Researcher: This site sets positively charged arginines beside exposed aromatic and aliphatic side chains, so a binder faces both charge and grease on one surface. The target is a secretion system C-terminal sorting domain-containing protein from Cyclobacteriaceae.

Its sequence is: MKKFMTMLFVAGIASGAFAYNDEKTVEIRQTEPAKVMVAVAEAPNTALTVKITDSDNRLVLRDRITKSEAFAKRYDLNALPAGEYSIEVADENGTLRTATFNTAIKNKPAVFSRVTAMGDNQYRLLVSNLAAKDVTVQIYDGEKLIHTETVDNPQGLHKIYTIAKPGFPNSISFRVSTASGFETFVAAR

The starting 64-residue minibinder is: SIEEIIKKALSIVRSMEKAVDEKLIEFSKNPNADEEEQMMYQDIMRFLESIEDFLEEKLSELQQ

In silico complex, binder last:
Amino acid sequence: MKKFMTMLFVAGIASGAFAYNDEKTVEIRQTEPAKVMVAVAEAPNTALTVKITDSDNRLVLRDRITKSEAFAKRYDLNALPAGEYSIEVADENGTLRTATFNTAIKNKPAVFSRVTAMGDNQYRLLVSNLAAKDVTVQIYDGEKLIHTETVDNPQGLHKIYTIAKPGFPNSISFRVSTASGFETFVAAR
Amino acid sequence: SIEEIIKKALSIVRSMEKAVDEKLIEFSKNPNADEEEQMMYQDIMRFLESIEDFLEEKLSELQQ
Repeated sequence: MKKFMTMLFVAGIASGAFAYNDEKTVEIRQTEPAKVMVAVAEAPNTALTVKITDSDNRLVLRDRITKSEAFAKRYDLNALPAGEYSIEVADENGTLRTATFNTAIKNKPAVFSRVTAMGDNQYRLLVSNLAAKDVTVQIYDGEKLIHTETVDNPQGLHKIYTIAKPGFPNSISFRVSTASGFETFVAAR
Repeated sequence: SIEEIIKKALSIVRSMEKAVDEKLIEFSKNPNADEEEQMMYQDIMRFLESIEDFLEEKLSELQQ
């Protein structure tokens, strides 16, 4: 059920985004230690092949995708030995994208954060946090730290910040970090 | 024009980002939210942001 919604949602976006440009835009992202997502931003002209090989170059997964629109698909490798893997996405003309990733890394799912500029010097911070107890928010004007705050409700944070007199347009950025060592630097969108 | 096509695509992507953003906000308020579903929407947003960044880069190149 929910996996269908993901594919339909992405398909609509990608079709509109790439009407004439690079039809072969492929993204590969490791979303959890043992999960990797393949996202294709344009409707494929031909079938795609996804191959995952282990560190000995042995094929551990092959998937043939015959979608007629843009899509995203996630592969779960939890049943495979922990270690380094390579993933290749190809069409009939050859390789479109490759990546390597390591499933032995024991990181918790990443904290997701997003900053939206709302006008009138207002910025909305969203932190979607699955694992961390405390979240530290730091706000920068250029390279200058102008605010630090620790929030003790890390399951989720949605907060609007008003920044008095920023130095320049688009000079505001956020750094979100956790006690577990996760950190990300987020530019306002 | 190509510029107009890119601007329309950006408008669509940003509209979808808003819808996904609202969903992610709902998850942040629900202590019983399904973790797999929340992660899926996070991944969708990362993908949308990647498309937006690409389109903004191409638009900037056309406007030079």

Modeller: Every structure and binding effect here is computed from a predicted interface, and none is measured. Each variant is compared with the parent sequence, meaning the best design so far.

Researcher: Will threonine in place of Gln42 let the binder engage the target more strongly?

Modeller: No, about as strongly, by prediction. On helix 2, both residues lie against target Phe112 and hydrogen-bond to target Ser128, which may explain the tolerance. Threonine loses the packing against that serine, and the binder shifts. Gln42 stays.

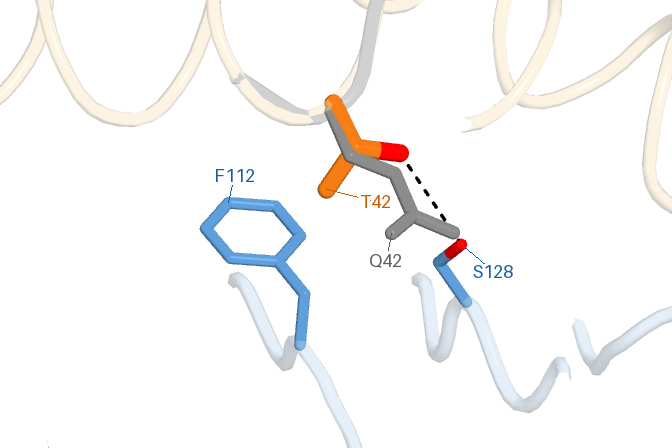
Threonine (orange) in place of binder Gln42 (gray), with target Phe112 and Ser128 in blue. Only one of the repeated predictions is pictured each time, with dashes for its possible hydrogen bonds; the text goes by what most predictions agree on, which may be fewer bonds.

Researcher: With tyrosine in place of Glu49, how well does the binder bind?

Modeller: Less well, the prediction says. This helix 2 glutamate forms salt bridges with target Arg114 and Arg189. The variant has no reliable placement, but a bulky, neutral ring presumably cannot replace that charge pairing.

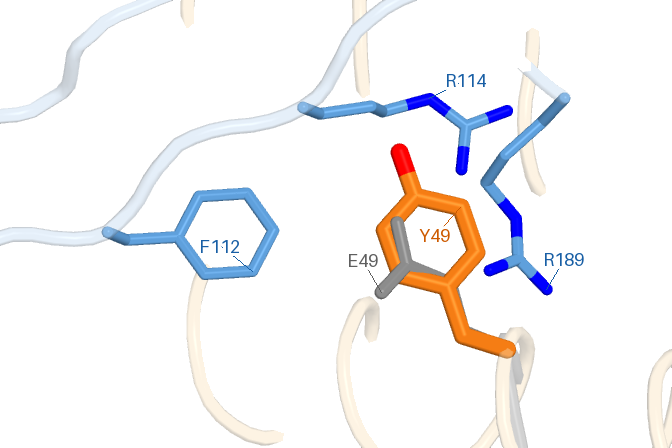
Tyrosine in place of Glu49, overlaid on the parent pose beside target Phe112, Arg114 and Arg189.

Researcher: How does the variant with aspartate in place of Glu17 compare?

Modeller: It is predicted to bind much as the parent sequence does. The shorter acid on helix 1 stops resting against target Arg114 but keeps the salt bridge, suggesting that the packing is dispensable. Glu17 stays.

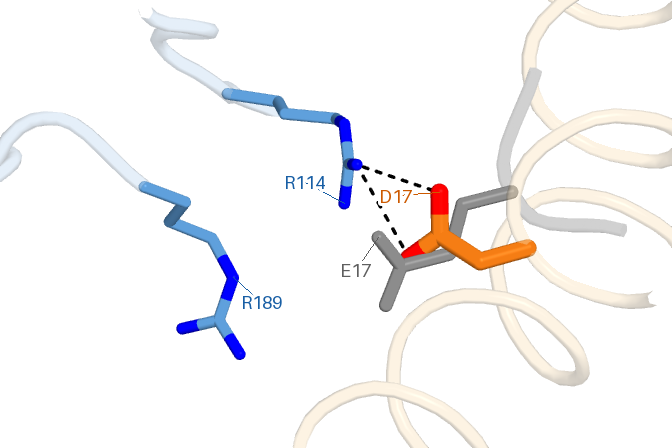
Aspartate in place of Glu17, with target Arg114 and Arg189.

Researcher: How would binding shift with lysine in place of Glu49?

Modeller: It is expected to weaken. A positive charge replaces the acid that pairs with target Arg114 and Arg189. Repulsion is plausible, though no dependable pose emerges, and the tyrosine result suggests that losing the acid may be enough.

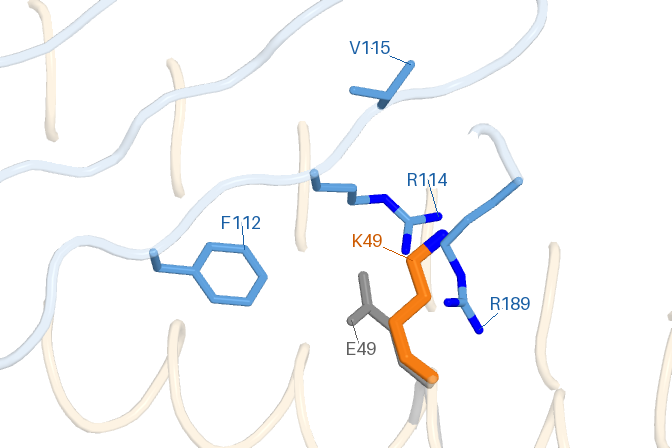
Lysine in place of Glu49, overlaid on the parent pose near target Phe112, Arg114 and Arg189.

Researcher: Will lysine in place of Ile25 strengthen the interaction?

Modeller: No, predicted binding is weaker. Ile25 on helix 1 nestles against target Arg124 and His158. The variant's position is uncertain, but lysine would trade a branched hydrophobic group for a positive charge near an arginine.

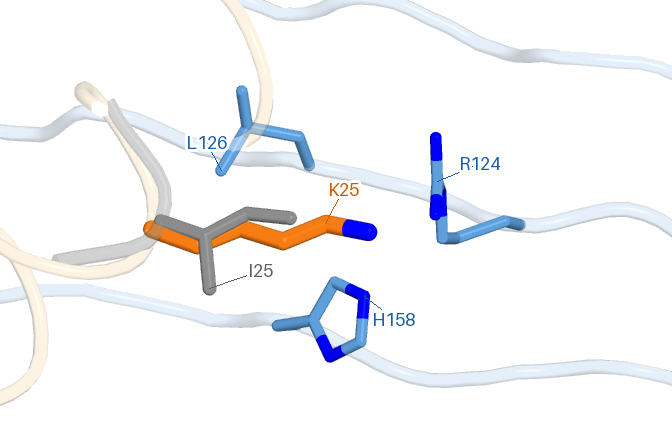
Lysine in place of Ile25, overlaid on the parent pose with target Arg124, Leu126 and His158.

Researcher: How well does it bind with proline in place of Phe47?

Modeller: Probably about as well as before, as modelled. This helix 2 position loses its contact with target Ala39, while binder Arg46 gains a hydrogen bond to the backbone of target Ser113 in a shifted pose. That may compensate, although proline usually strains a helix. Phe47 stays.

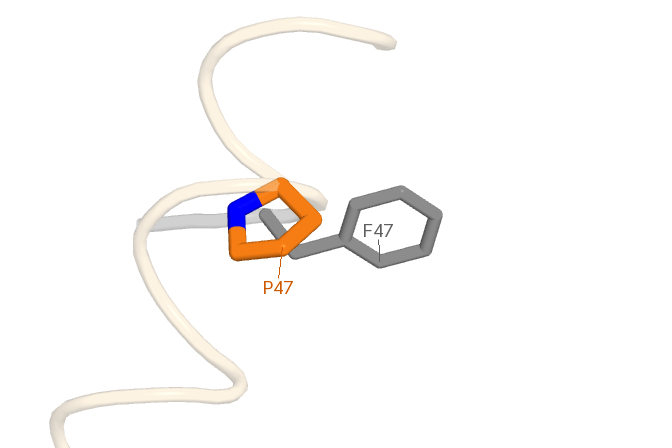
Proline in place of Phe47, with no target residue near enough to draw.

Researcher: How does a variant with isoleucine in place of Met16 and methionine in place of Leu55 compare?

Modeller: Its computed binding roughly matches the parent sequence. On helix 1, Met16 only grazes target Phe9, whereas isoleucine sits against target Val10. On helix 2, Met55 reaches target Ala14 and Phe18, where leucine has no lasting partner. The added contacts bring no evident benefit, and neither substitution is kept.

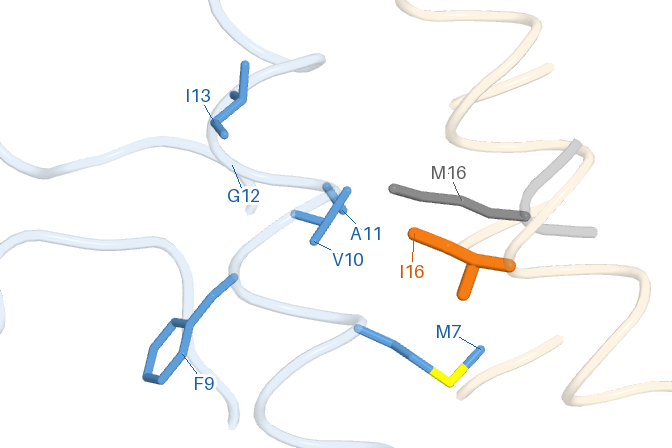
Isoleucine in place of Met16, near target Phe9, Val10 and Ala11.

Researcher: What would tryptophan in place of Met45 do to binding?

Modeller: It would likely weaken it, according to the prediction. Met45 on helix 2 lies against target Phe112 and Arg114. A rigid indole may not fit where flexible methionine does, though the variant cannot be placed with confidence.

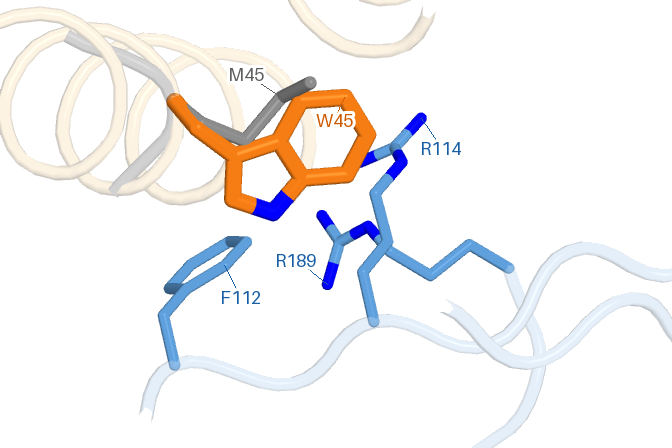
Tryptophan in place of Met45, overlaid on the parent pose with target Phe112, Arg114 and Arg189.

Researcher: Will glutamate in place of Asp21 let the binder engage more strongly?

Modeller: Yes, more strongly in the prediction. This helix 1 position keeps its salt bridges to target Arg114 and Arg124 and adds a hydrogen bond to target Thr116 as the pose adjusts. The extra methylene probably gives the acid better reach. Glu21 joins the parent sequence.

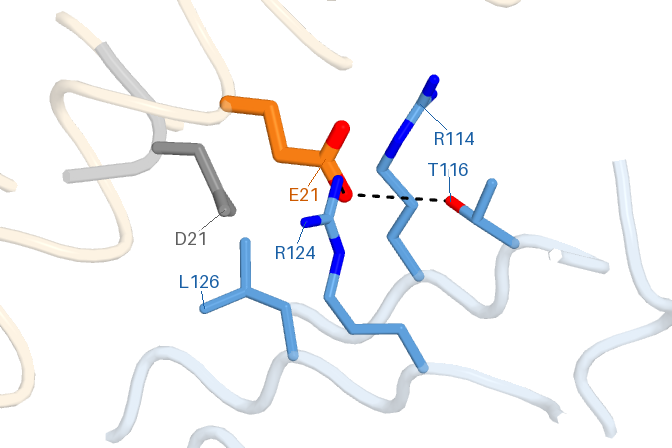
Glutamate in place of Asp21, with target Arg114, Thr116, Arg124 and Leu126.

Researcher: On that background, how well does it bind with proline in place of Phe47?

Modeller: Less well than before, by prediction. The contact with target Ala39 goes again, and now binder Glu35, Gln38 and Met39 also leave target Leu130, although Gln38 picks up target Asn129. Proline may distort helix 2, at a cost that depends on the surrounding sequence and pose.

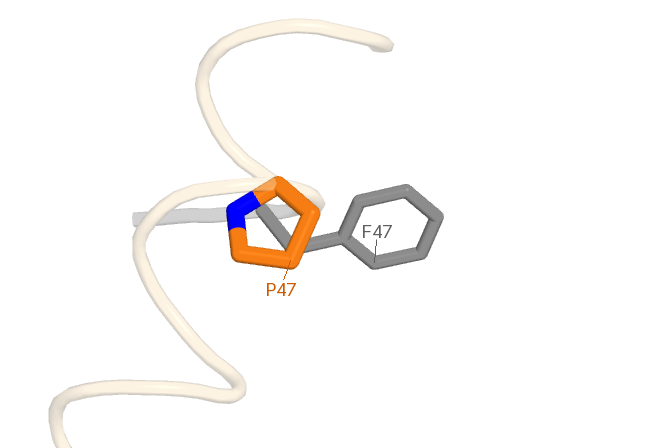
Proline in place of Phe47 in the Glu21 binder, with no target residue close enough to show.

Researcher: How does a variant with lysine in place of Glu35 and threonine in place of Gln38 compare?

Modeller: It is predicted to bind more tightly than the parent sequence. Both helix 2 positions still touch target Leu130, and position 38 gives up a hydrogen bond to target Ser128. As the binder moves, its Ser28 gains a backbone hydrogen bond to target Asn153 and its Gln42 reaches Leu130, though its Asp43 nears the like-charged target Glu32. The repositioning may explain the gain, but neither substitution can be credited alone. Both carry forward.

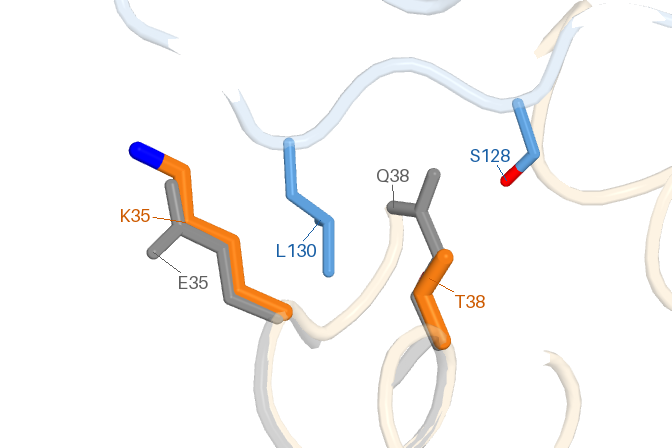
Lysine in place of Glu35 and threonine in place of Gln38, with target Ser128 and Leu130.

Researcher: How would binding shift with valine in place of Ile6?

Modeller: It is expected to stay about level. The smaller helix 1 residue loses contact with target Ala17, and binder Phe47 leaves target Met37 and Ala39. Either these contacts matter little, or the separation of binder Asp43 from target Glu32 offsets them. Ile6 stays.

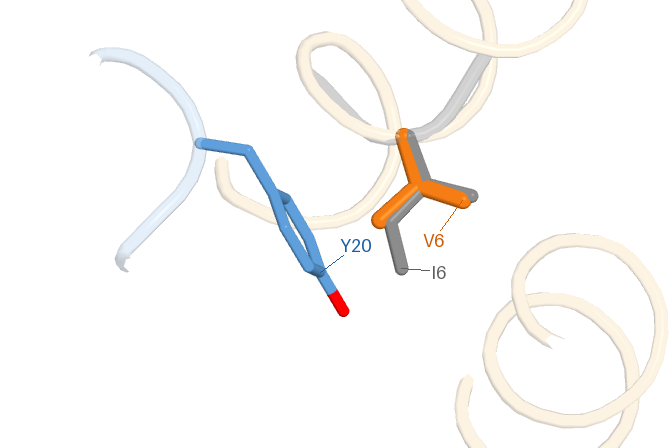
Valine in place of Ile6, with target Tyr20.

Researcher: Will valine in place of Ser28 give a stronger hold?

Modeller: Yes, the modelled binding is stronger. Serine, on helix 1, rests against target Gly156, while valine also fits against target Ser128, Gln155 and Leu157. The backbone hydrogen bond to target Asn153 persists, and another forms to Gln155. The branched, nonpolar side chain seems to fill this space better. Val28 enters the parent sequence.

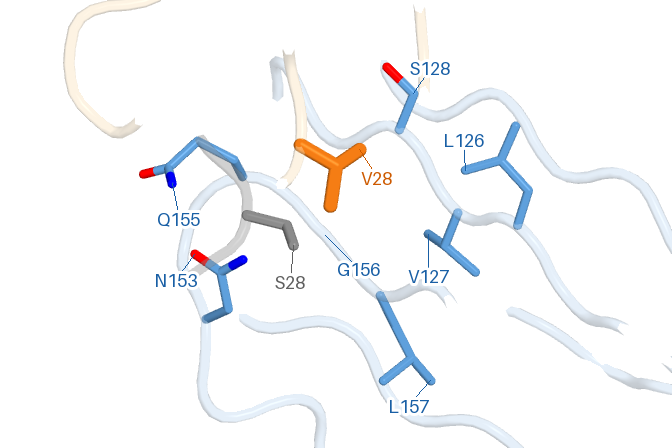
Valine in place of Ser28, among target Ser128, Asn153, Gln155, Gly156 and Leu157.

Researcher: With alanine in place of Lys35 and glycine in place of Leu48, how well does it bind?

Modeller: Probably less well, as computed. Alanine scarcely reaches target Leu130, which lysine lies against. Binder Val28 also loses target Gln155, and binder Glu17 its packing on target Arg114. Position 48 has no persistent target contact either way, but glycine could loosen helix 2. The two effects cannot be separated.

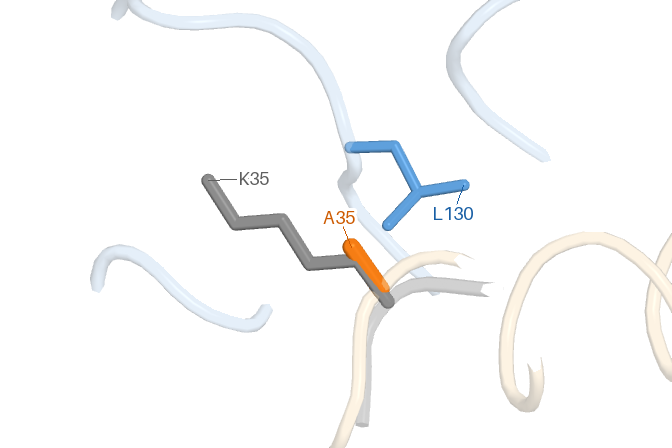
Alanine in place of Lys35, with target Leu130.

Researcher: How does the variant with valine in place of Arg46 compare?

Modeller: It is predicted to bind more weakly than the parent sequence. Valine on helix 2 still contacts target Phe112 but loses arginine's hydrogen bond to the backbone of target Pro109. That loss apparently outweighs a new backbone hydrogen bond from binder Asn30 to target Gln155. Arg46 stays.

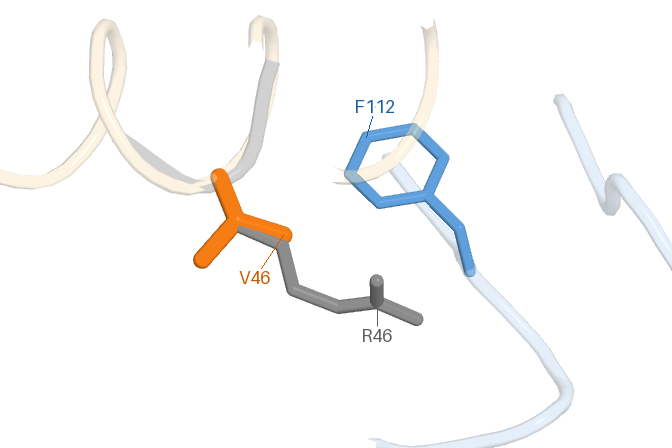
Valine in place of Arg46, with target Phe112.

Researcher: Which design comes out best overall?

Modeller: The one carrying Glu21, Val28, Lys35 and Thr38. It is predicted to bind far better than the starting design, with a confidently modelled interface.

Its sequence is: SIEEIIKKALSIVRSMEKAVEEKLIEFVKNPNADKEETMMYQDIMRFLESIEDFLEEKLSELQQ

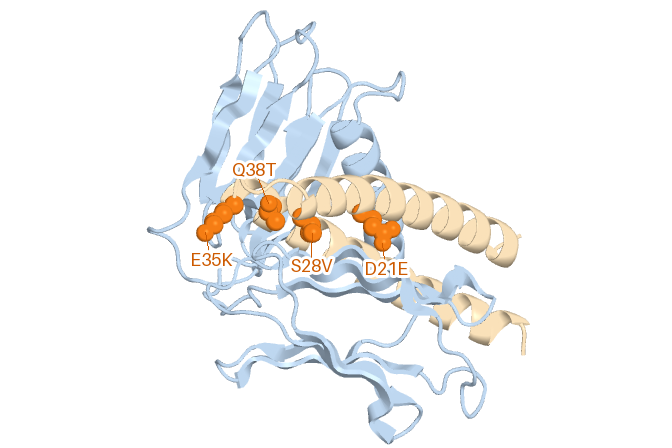
The final complex, with the target pale blue, the binder pale orange and side chains that differ from the start as orange spheres.

Researcher: What does this target want from a binder?

Modeller: The predictions favor acids facing its arginines: glutamate at binder position 21 for target Arg114 and Arg124, glutamate at 49 for target Arg114 and Arg189, and either acid at 17. Binder Glu52 and Asp53 also pair with Arg189, though no variant tests them.

Beside those charges, they favor snug packing. Binder Ile25 meets target Leu126 and His158, binder Val28 fills the space by target Gly156, and binder Leu24 and Met45 cover target Phe112. Binder Lys35 and Thr38, supported only as a pair, rest on target Leu130. Hydrogen-bonding side chains suit binder position 42, facing target Ser128, and position 46, where arginine reaches the target backbone.

The predictions argue against losing the acid at 49, or placing lysine at 25, tryptophan at 45 or valine at 46. Proline or glycine in helix 2 also looks risky, although proline's cost depends on the background and glycine appears only alongside another substitution.